# A nanobody against a polymerase beta nucleotidyltransferase domain

The starting design is a 125-residue nanobody modelled against a largely helical surface of its target, a polymerase beta nucleotidyltransferase domain-containing protein from the Terrabacteria group. All structures and binding outcomes here are computed, and none has been measured.

Target sequence: MNTPITDPIQARRALLEAELARYVELLREHYHPEQIILFGSLAEGKIHEWSDIDLLIVKDTDQRYLDRIREVLLLLHPRLGVDIVVYTPREFATMKESNLMVQEEIIAKGKVLYERS

Starting design: QVQLVESGGGLVQAGGSLRLSCAASGFTGSTYIIAWFRRAPGKEREFVAAINALLDSTYYADSVKGRFTISRDHAKNTVSLQMNSLRPEDTAVYYCAANEPGTTYPDRASSYDYWGQGTRVTVSA

Folding the sequences together gives this model.
């Protein structure tokens, strides 16, 4: 007697997790970031039916901020809602010291999915 | 070349416990869910449990919820299935499975690209 996963929240979680795994693979293989950090509801395990994926990417780059976002979105071709933040290592270090959202949501509650060794 | 090798099967009395392991090798970093399925004699494969390798989130079939625990050892790249309060109906060959990235439902066998050869679990009355 086996029941498939039919709970809408569990189904949403599975879809978000599938997309997240795909993004991490693409970023590692083609973008080569310093870190990938998941934050927001998926990182906290607080999934609802319309939850999205929130990613912070640390990438050593000379690109302007919006060009980084465009490059990442063109790479990922998201199939679900996603919020992408891309900081350089210097920018991220500064944000850790001075930005309340970064401190509370990303540092305190985020999950590091990848870090270059 | 991706390989999954199950171990830990054996004969155990009803009410007993057994721990299965799945050793994974040859992955290029693309796999994100590792799961256990089982096949009892004369039956089709059925989902048992799965774990997300990125998040450590877990999924269980209703028939095993509360009795089985899936876990991952990040250092050894192994996935374990701790089976407690075993019943004769848990008798089966247990298979480890893993997927390639993509949209996947953890409880569907068709979502998994790689399969081990299985380890036999027999629960005597």
């Amino acid at each position: 007697m086996n029941t498939p996963i039919t709970d809408p929240i569990q189904a949403r979680r599975a879809l978000l997790e599938a997309e997240l795994a795909r993004y991490v693979e693409l970023l590692r293989e083609h973008y080569h970031p310093e870190q990938i950090i998941l934050f927001g509801s998926l990182a906290e395990g607080k999934i609802h039916e319309w939850s999205d994926i929130d990613l912070l990417i640390v990438k050593d780059t000379d690109q302007r901020y919006l060009d980084r976002i465009r490059e990442v979105l063109l790479l990922l071709h998201p199939r679900l809602g996603v919020d992408i933040v891309v900081y350089t290592p210097r920018e991220f270090a500064t944000m850790k010291e001075s930005n309340l959202m970064v401190q509370e949501e990303i540092i305190a509650k985020g999950k590091v999915l990848y870090e270059r060794s | 070349q991706v390989q999954l090798v199950e171990s830990g099967g054996g004969l155990v009395q009803a009410g007993g416990s057994l721990r299965l392991s799945c050793a994974a090798s040859g992955f290029t970093g693309s796999t994100y869910i590792i799961a256990w399925f089982r096949r009892a004699p004369g039956k089709e494969r059925e989902f048992v449990a799965a774990i997300n390798a990125l998040l450590d989130s877990t999924y269980y079939a209703d028939s095993v919820k509360g009795r089985f625990t899936i876990s991952r050892d990040h250092a050894k790249n192994t996935v374990s299935l701790q089976m407690n309060s075993l019943r004769p109906e848990d008798t089966a060959v247990y298979y480890c499975a893993a997927n390639e990235p993509g949209t996947t439902y953890p409880d569907r066998a068709s979502s998994y690209d790689y399969w081990g050869q299985g380890t036999r679990v027999t629960v005597s009355a």

Numbering is sequential along each chain. The binder's CDR2 loop gathers around target Glu17, with hydrogen bonds from Asn52, Ser57 and Tyr59, while its Leu54 and Leu55 pack nearby. In CDR1, Tyr32 lies against target Glu17, Ala18 and Ala21. Pro106 and Asp107 of CDR3, together with framework Glu46, meet the target's N-terminal loop.

Each mutant is made from, and compared with, the best design so far, called the incumbent.

## Asn52Glu

Carrying Asn52Glu, the binder is predicted to attach less firmly. The asparagine hydrogen-bonds to target Glu17, whereas the mutant has no reliable pose. A likely reason is that a hydrogen-bond donor has become a negative charge facing another negative charge.

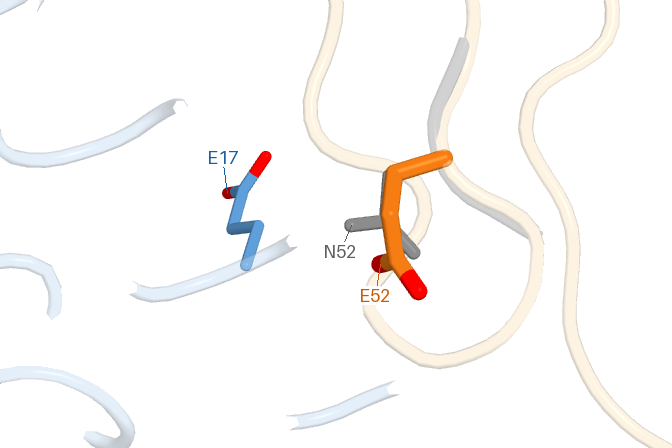
Asn52Glu laid onto the earlier pose beside target Glu17, with the old side chain gray, the new one orange and the target blue. Only one of the repeated predictions is pictured each time, with dashes for its possible hydrogen bonds; a bond that most other predictions lack is treated as absent in the text.

## Tyr59Gly

Calculations indicate that Tyr59Gly disfavors complex formation. The tyrosine rests against target Ile5 and Arg13 and hydrogen-bonds to Glu17. Glycine has no side chain to do either job, which may explain why the mutant cannot be placed with confidence.

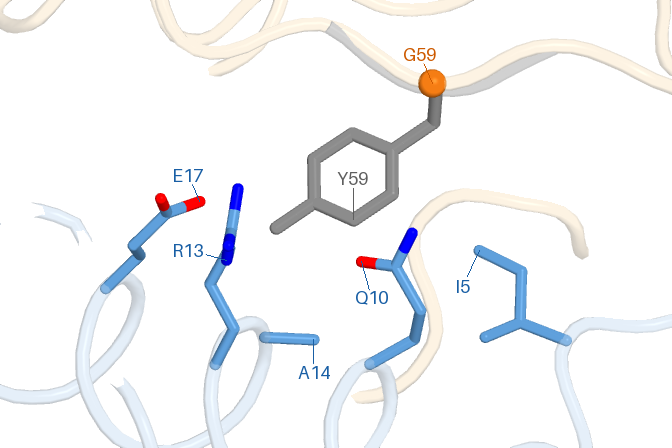
Tyr59Gly laid onto the earlier pose, with target Ile5, Arg13 and Glu17.

## Leu55Gln

Leu55Gln probably impairs binding, according to the models. The leucine touches target Glu17, Leu20, Leu42 and Lys111, and no dependable pose emerges without it. Glutamine is similar in size, but its polar amide seems a poor partner for the target's leucines.

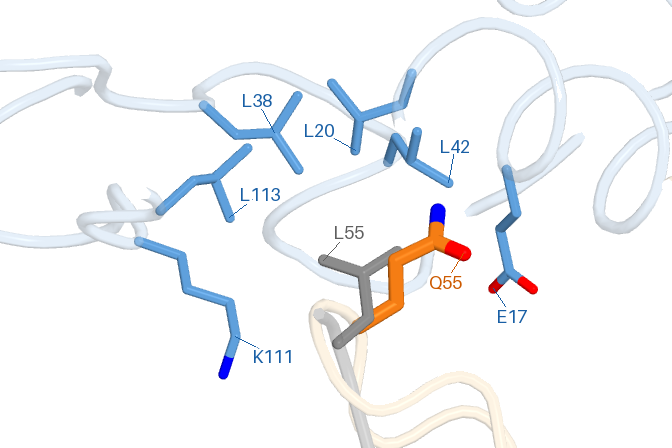
Leu55Gln overlaid on the earlier pose, with target Glu17, Leu20, Leu42 and Lys111.

## Leu55Glu

When Leu55Glu is introduced into the incumbent, predicted binding weakens. The pose is again uncertain. Keeping the old arrangement would put a carboxylate against nonpolar side chains and near target Glu17, presumably incurring both desolvation and repulsion.

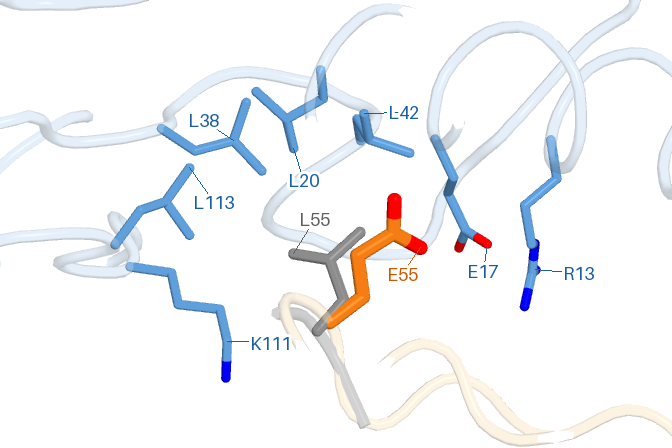
Leu55Glu overlaid on the earlier pose, with target Glu17, Leu20 and Leu42.

## Leu54Ser

With Leu54Ser, the binder is expected to hold the target less firmly. Leucine covers target Ala21 on the helix, and the mutant has no convincing placement. Small, polar serine probably offers too little hydrophobic surface.

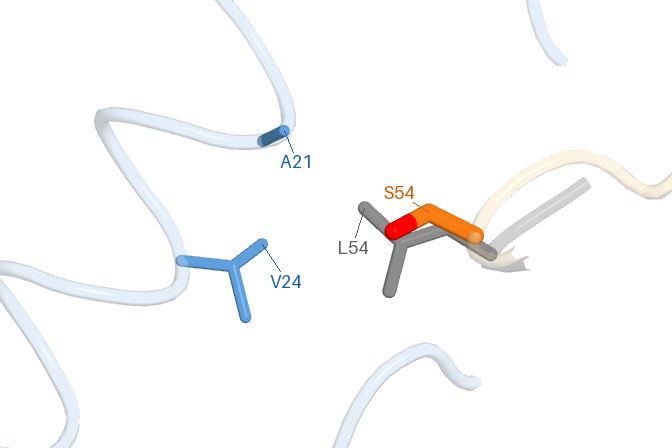
Leu54Ser laid onto the earlier pose, with target Ala21 and Val24.

## Leu54Ile

The calculations indicate that Leu54Ile disfavors the complex. Isoleucine is as large and nonpolar as the leucine on target Ala21, yet it gives no reliable pose. Shape may therefore matter too, since isoleucine branches closer to the backbone.

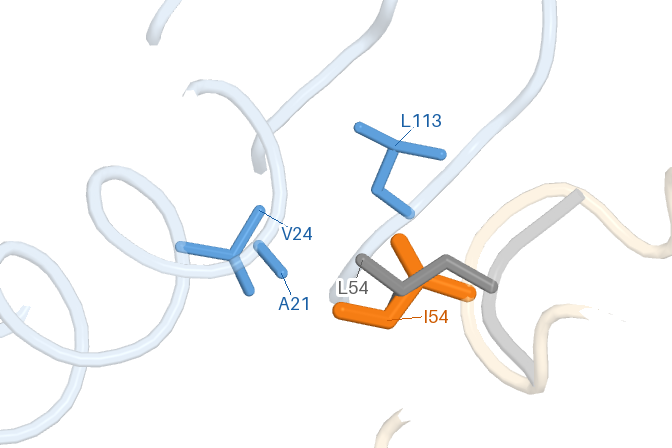
Leu54Ile with target Ala21, Val24 and Leu113.

## Leu54Glu

Leu54Glu is predicted to impair binding. A charged group replaces the nonpolar contact with target Ala21, and the binder's placement becomes uncertain. Taken together, the substitutions here suggest a need for both leucine's shape and its hydrophobicity. The starting design remains the incumbent.

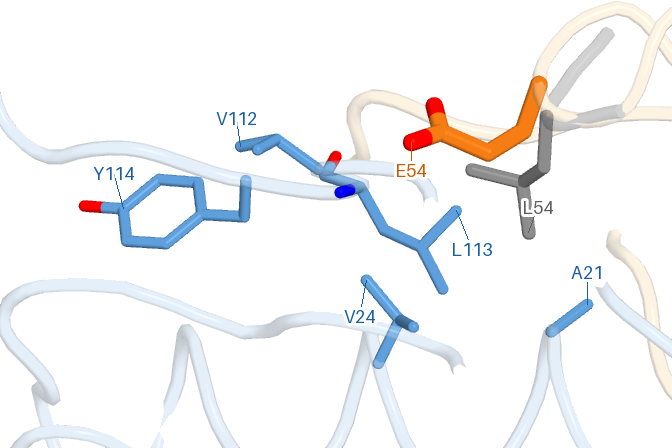
Leu54Glu overlaid on the earlier pose, with target Ala21, Val24 and Leu113.

## Thr104Pro

When Thr104Pro enters CDR3, modelled binding improves, and this mutant becomes the incumbent. Threonine only grazes target Ala14 and Ala18, and proline brushes these and Leu15. Elsewhere, binder Thr31 gains packing and a hydrogen bond with target Glu25, while binder Leu55 leaves target Leu20. With such light direct contact, proline may act mainly by restricting the loop's conformation.

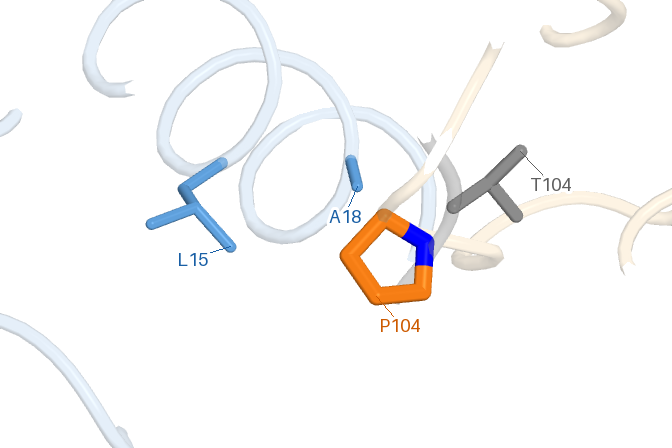
Thr104Pro with target Leu15 and Ala18.

## Tyr105Asn

Carrying Tyr105Asn, the binder is predicted to attach less firmly. Neither residue at this CDR3 position touches the target consistently, but the incumbent's hydrogen bond from Tyr59 to the backbone of target Ala14 disappears. The effect appears indirect, perhaps because the ring supports the binder's own loops.

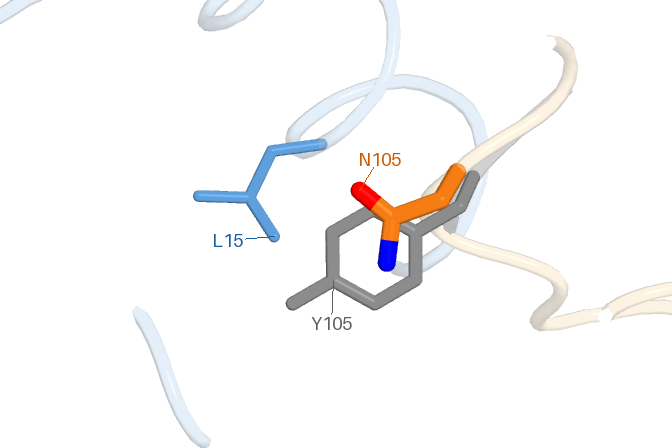
Tyr105Asn with target Leu15.

## Pro101Leu

Calculations indicate that Pro101Leu favors complex formation, and it is carried forward. In CDR3, proline contacts target Ala21 and Glu25, whereas leucine keeps only Glu25. Binder Asn52 also loses its hydrogen bond to target Glu17. These contacts do not explain the gain.

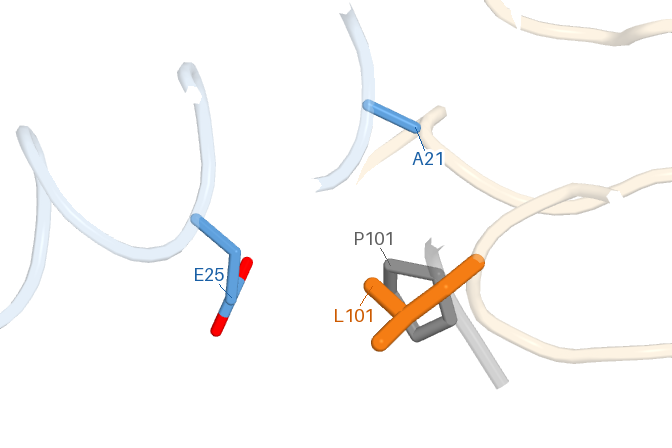
Pro101Leu with target Ala21 and Glu25.

## Tyr59Asp

Tyr59Asp is expected to impair binding severely. In the incumbent, the tyrosine lies against target Ile5, Gln10, Arg13 and Ala14, and hydrogen-bonds to Glu17 and the Ala14 backbone. The mutant has no trustworthy pose. Aspartate is probably too short to span this surface, and its charge may repel target Glu17.

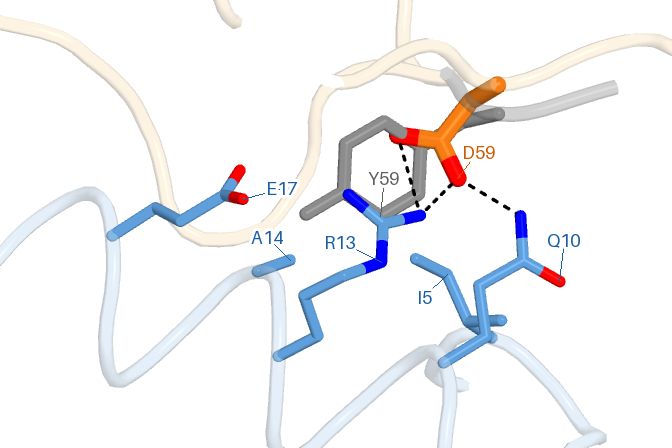
Tyr59Asp with target Ile5, Gln10, Arg13, Ala14 and Glu17.

## Pro106Ala

When Pro106Ala is introduced, predicted binding is greatly weakened. The proline sits against target Ile5 and Ala14, where the N-terminal loop meets the helix, and with alanine the complex cannot be modelled confidently. Lost ring packing and a looser CDR3 could both contribute.

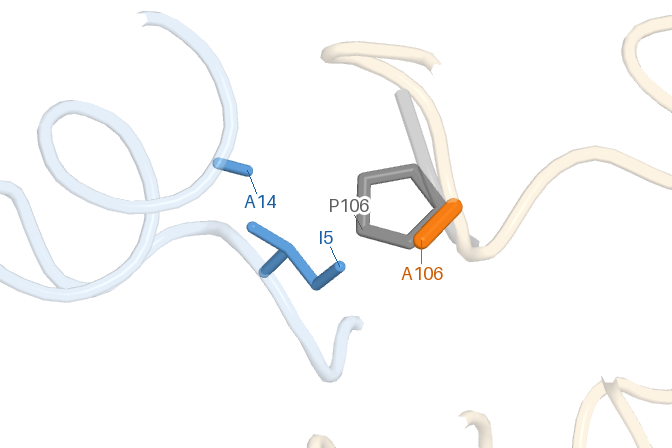
Pro106Ala with target Ile5 and Ala14.

## Ala109Thr

With Ala109Thr, the binder is expected to attach about as firmly as before. Neither side chain makes a lasting target contact, so this CDR3 position seems to have room for a modest change. The incumbent keeps alanine.

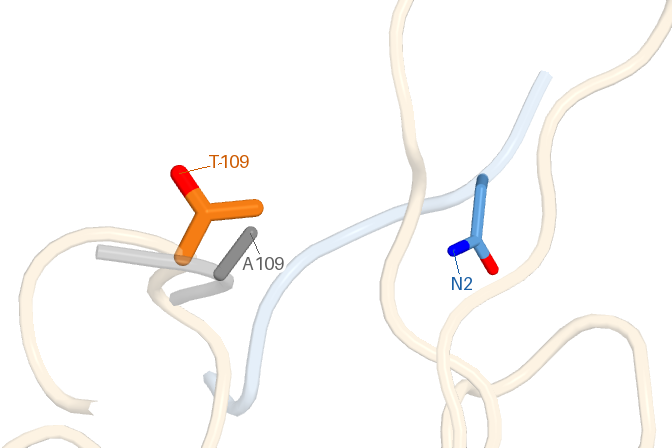
Ala109Thr with target Asn2.

## Pro104Ile

The calculations indicate that Pro104Ile disfavors the complex. Proline now rests against target Leu15, and isoleucine does the same, so that contact does not distinguish them. Proline outranks both threonine and isoleucine, which fits the idea that its backbone constraint is what helps.

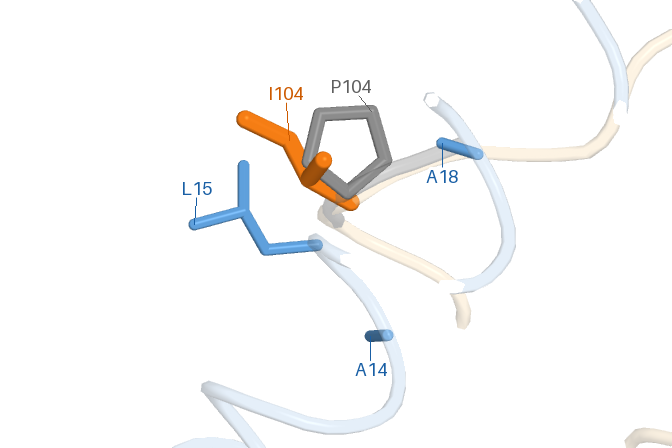
Pro104Ile with target Ala14, Leu15 and Ala18.

## Tyr59Met

Tyr59Met probably impairs binding, by the models' estimate. Methionine retains target Ile5 and Gln10 but gives up the packing on Arg13 and Ala14 and the tyrosine's hydrogen bonds. Binder Pro104 gains target Ala18, while binder Asn52 and Leu101 lose target Glu17 and Glu25, respectively. A flexible nonpolar chain apparently replaces only part of what the ring and hydroxyl provide.

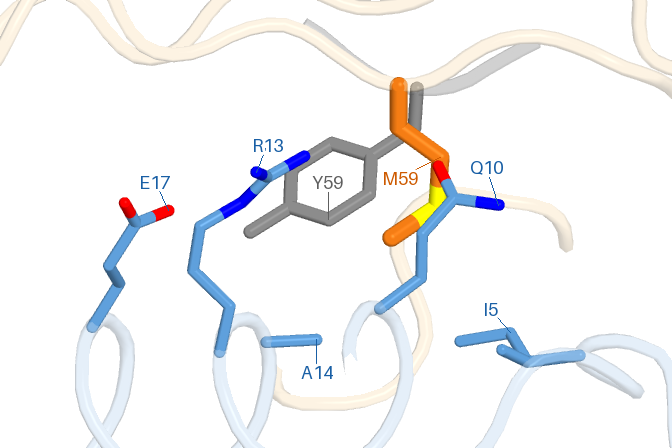
Tyr59Met with target Ile5, Gln10, Arg13, Ala14 and Glu17.

## Gly102Ile

When Gly102Ile is introduced into CDR3, computed binding improves, giving a new incumbent. Glycine scarcely reaches target Ala18, whereas isoleucine covers Glu17, Ala18 and Ala21. The small alanines plausibly leave space on the helix for a bulky nonpolar group.

Other contacts shift too. Binder Phe47 gains target Pro4, binder Leu101 gains target Ala21, and binder Leu55 loses target Leu42. At target Glu17, binder Asn52 trades packing for a hydrogen bond, while binder Tyr59 loses its bond.

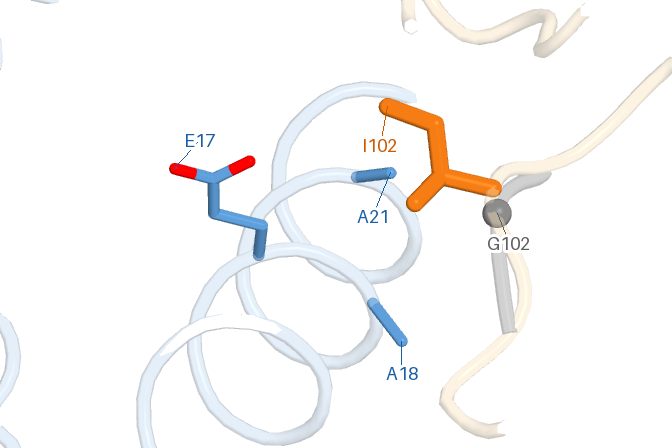
Gly102Ile with target Glu17, Ala18 and Ala21.

## Asn52Thr

Carrying Asn52Thr, the binder is predicted to attach more firmly, and the substitution is kept. Threonine preserves the hydrogen bond to target Glu17 and also packs against it. Binder Leu55 adds a backbone hydrogen bond to that glutamate and recovers target Leu42. A compact, neutral donor seems to let CDR2 fit more closely around the carboxylate.

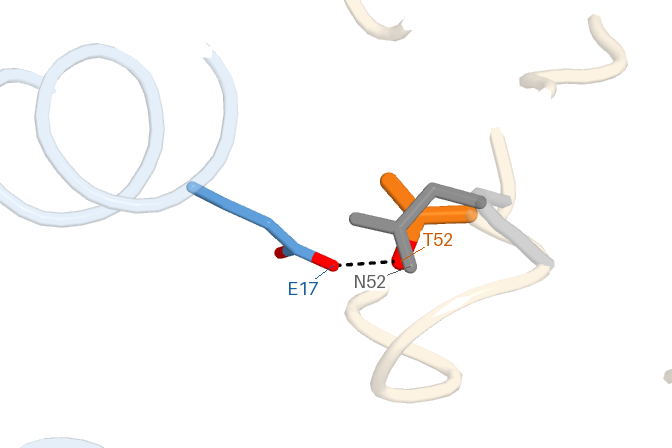
Asn52Thr with target Glu17.

## Ser57Tyr

Calculations indicate that Ser57Tyr is roughly neutral toward complex formation, so serine stays. Both residues touch target Arg13, but tyrosine replaces the hydrogen bond to target Glu17 with packing. Binder Leu55 meanwhile exchanges target Leu42 for Leu20. The added surface may offset the lost bond.

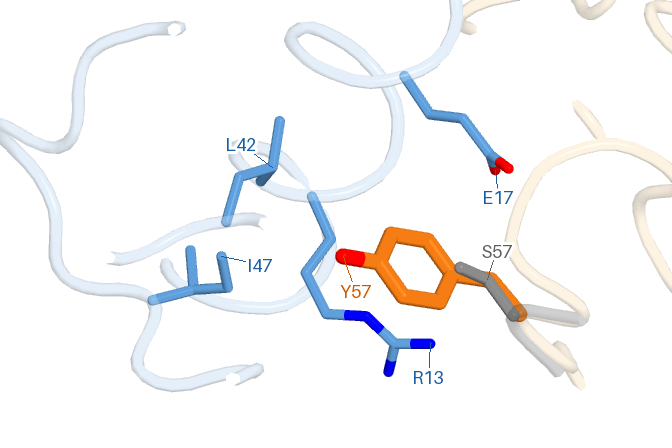
Ser57Tyr with target Arg13, Glu17 and Leu42.

## The final design and what the target wants

The best design combines Asn52Thr, Pro101Leu, Gly102Ile and Thr104Pro. It is predicted to bind far better than the start, and its interface is modelled with confidence.

Final sequence: QVQLVESGGGLVQAGGSLRLSCAASGFTGSTYIIAWFRRAPGKEREFVAAITALLDSTYYADSVKGRFTISRDHAKNTVSLQMNSLRPEDTAVYYCAANELITPYPDRASSYDYWGQGTRVTVSA

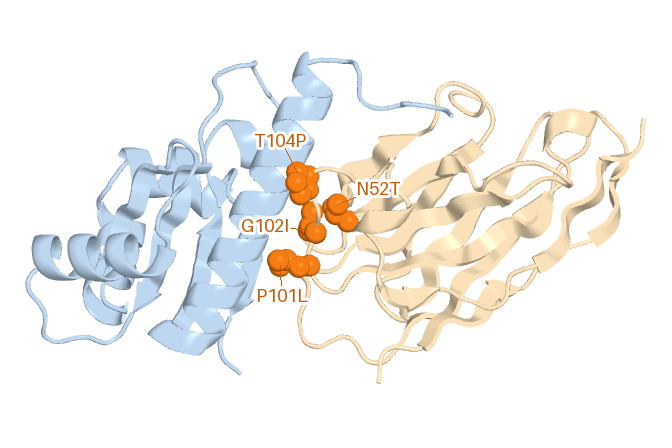
The final complex, with the target pale blue, the binder pale orange and the side chains that differ from the start as orange spheres.

The predictions favor a binder that surrounds target Glu17 with neutral hydrogen-bond donors, supplied here by Thr52, Ser57 and the backbone of Leu55. Beside this polar center they favor leucines: binder Leu54 against target Leu20, Ala21 and Leu113, and binder Leu55 against target Leu38 and Leu42. Tyrosine is preferred at binder position 59, where it bridges target Ile5 and Ala14 and hydrogen-bonds to the latter's backbone.

In CDR3, the predictions favor nonpolar bulk at positions 101 and 102, over the target helix's alanines, and prolines at 104 and 106. Binder Tyr105 is worth keeping despite its lack of steady contact. Toward the edges, binder Thr31 bonds to target Glu25, and framework Glu46 and Ser63 bond to target Asn2, although no substitution tests these contacts.

Binder positions 57 and 109 each tolerate the change tried. The predictions argue against acidic residues at 52, 54, 55 or 59, polar replacements for either CDR2 leucine, even isoleucine at 54, and removing the rings at 59, 104, 105 or 106.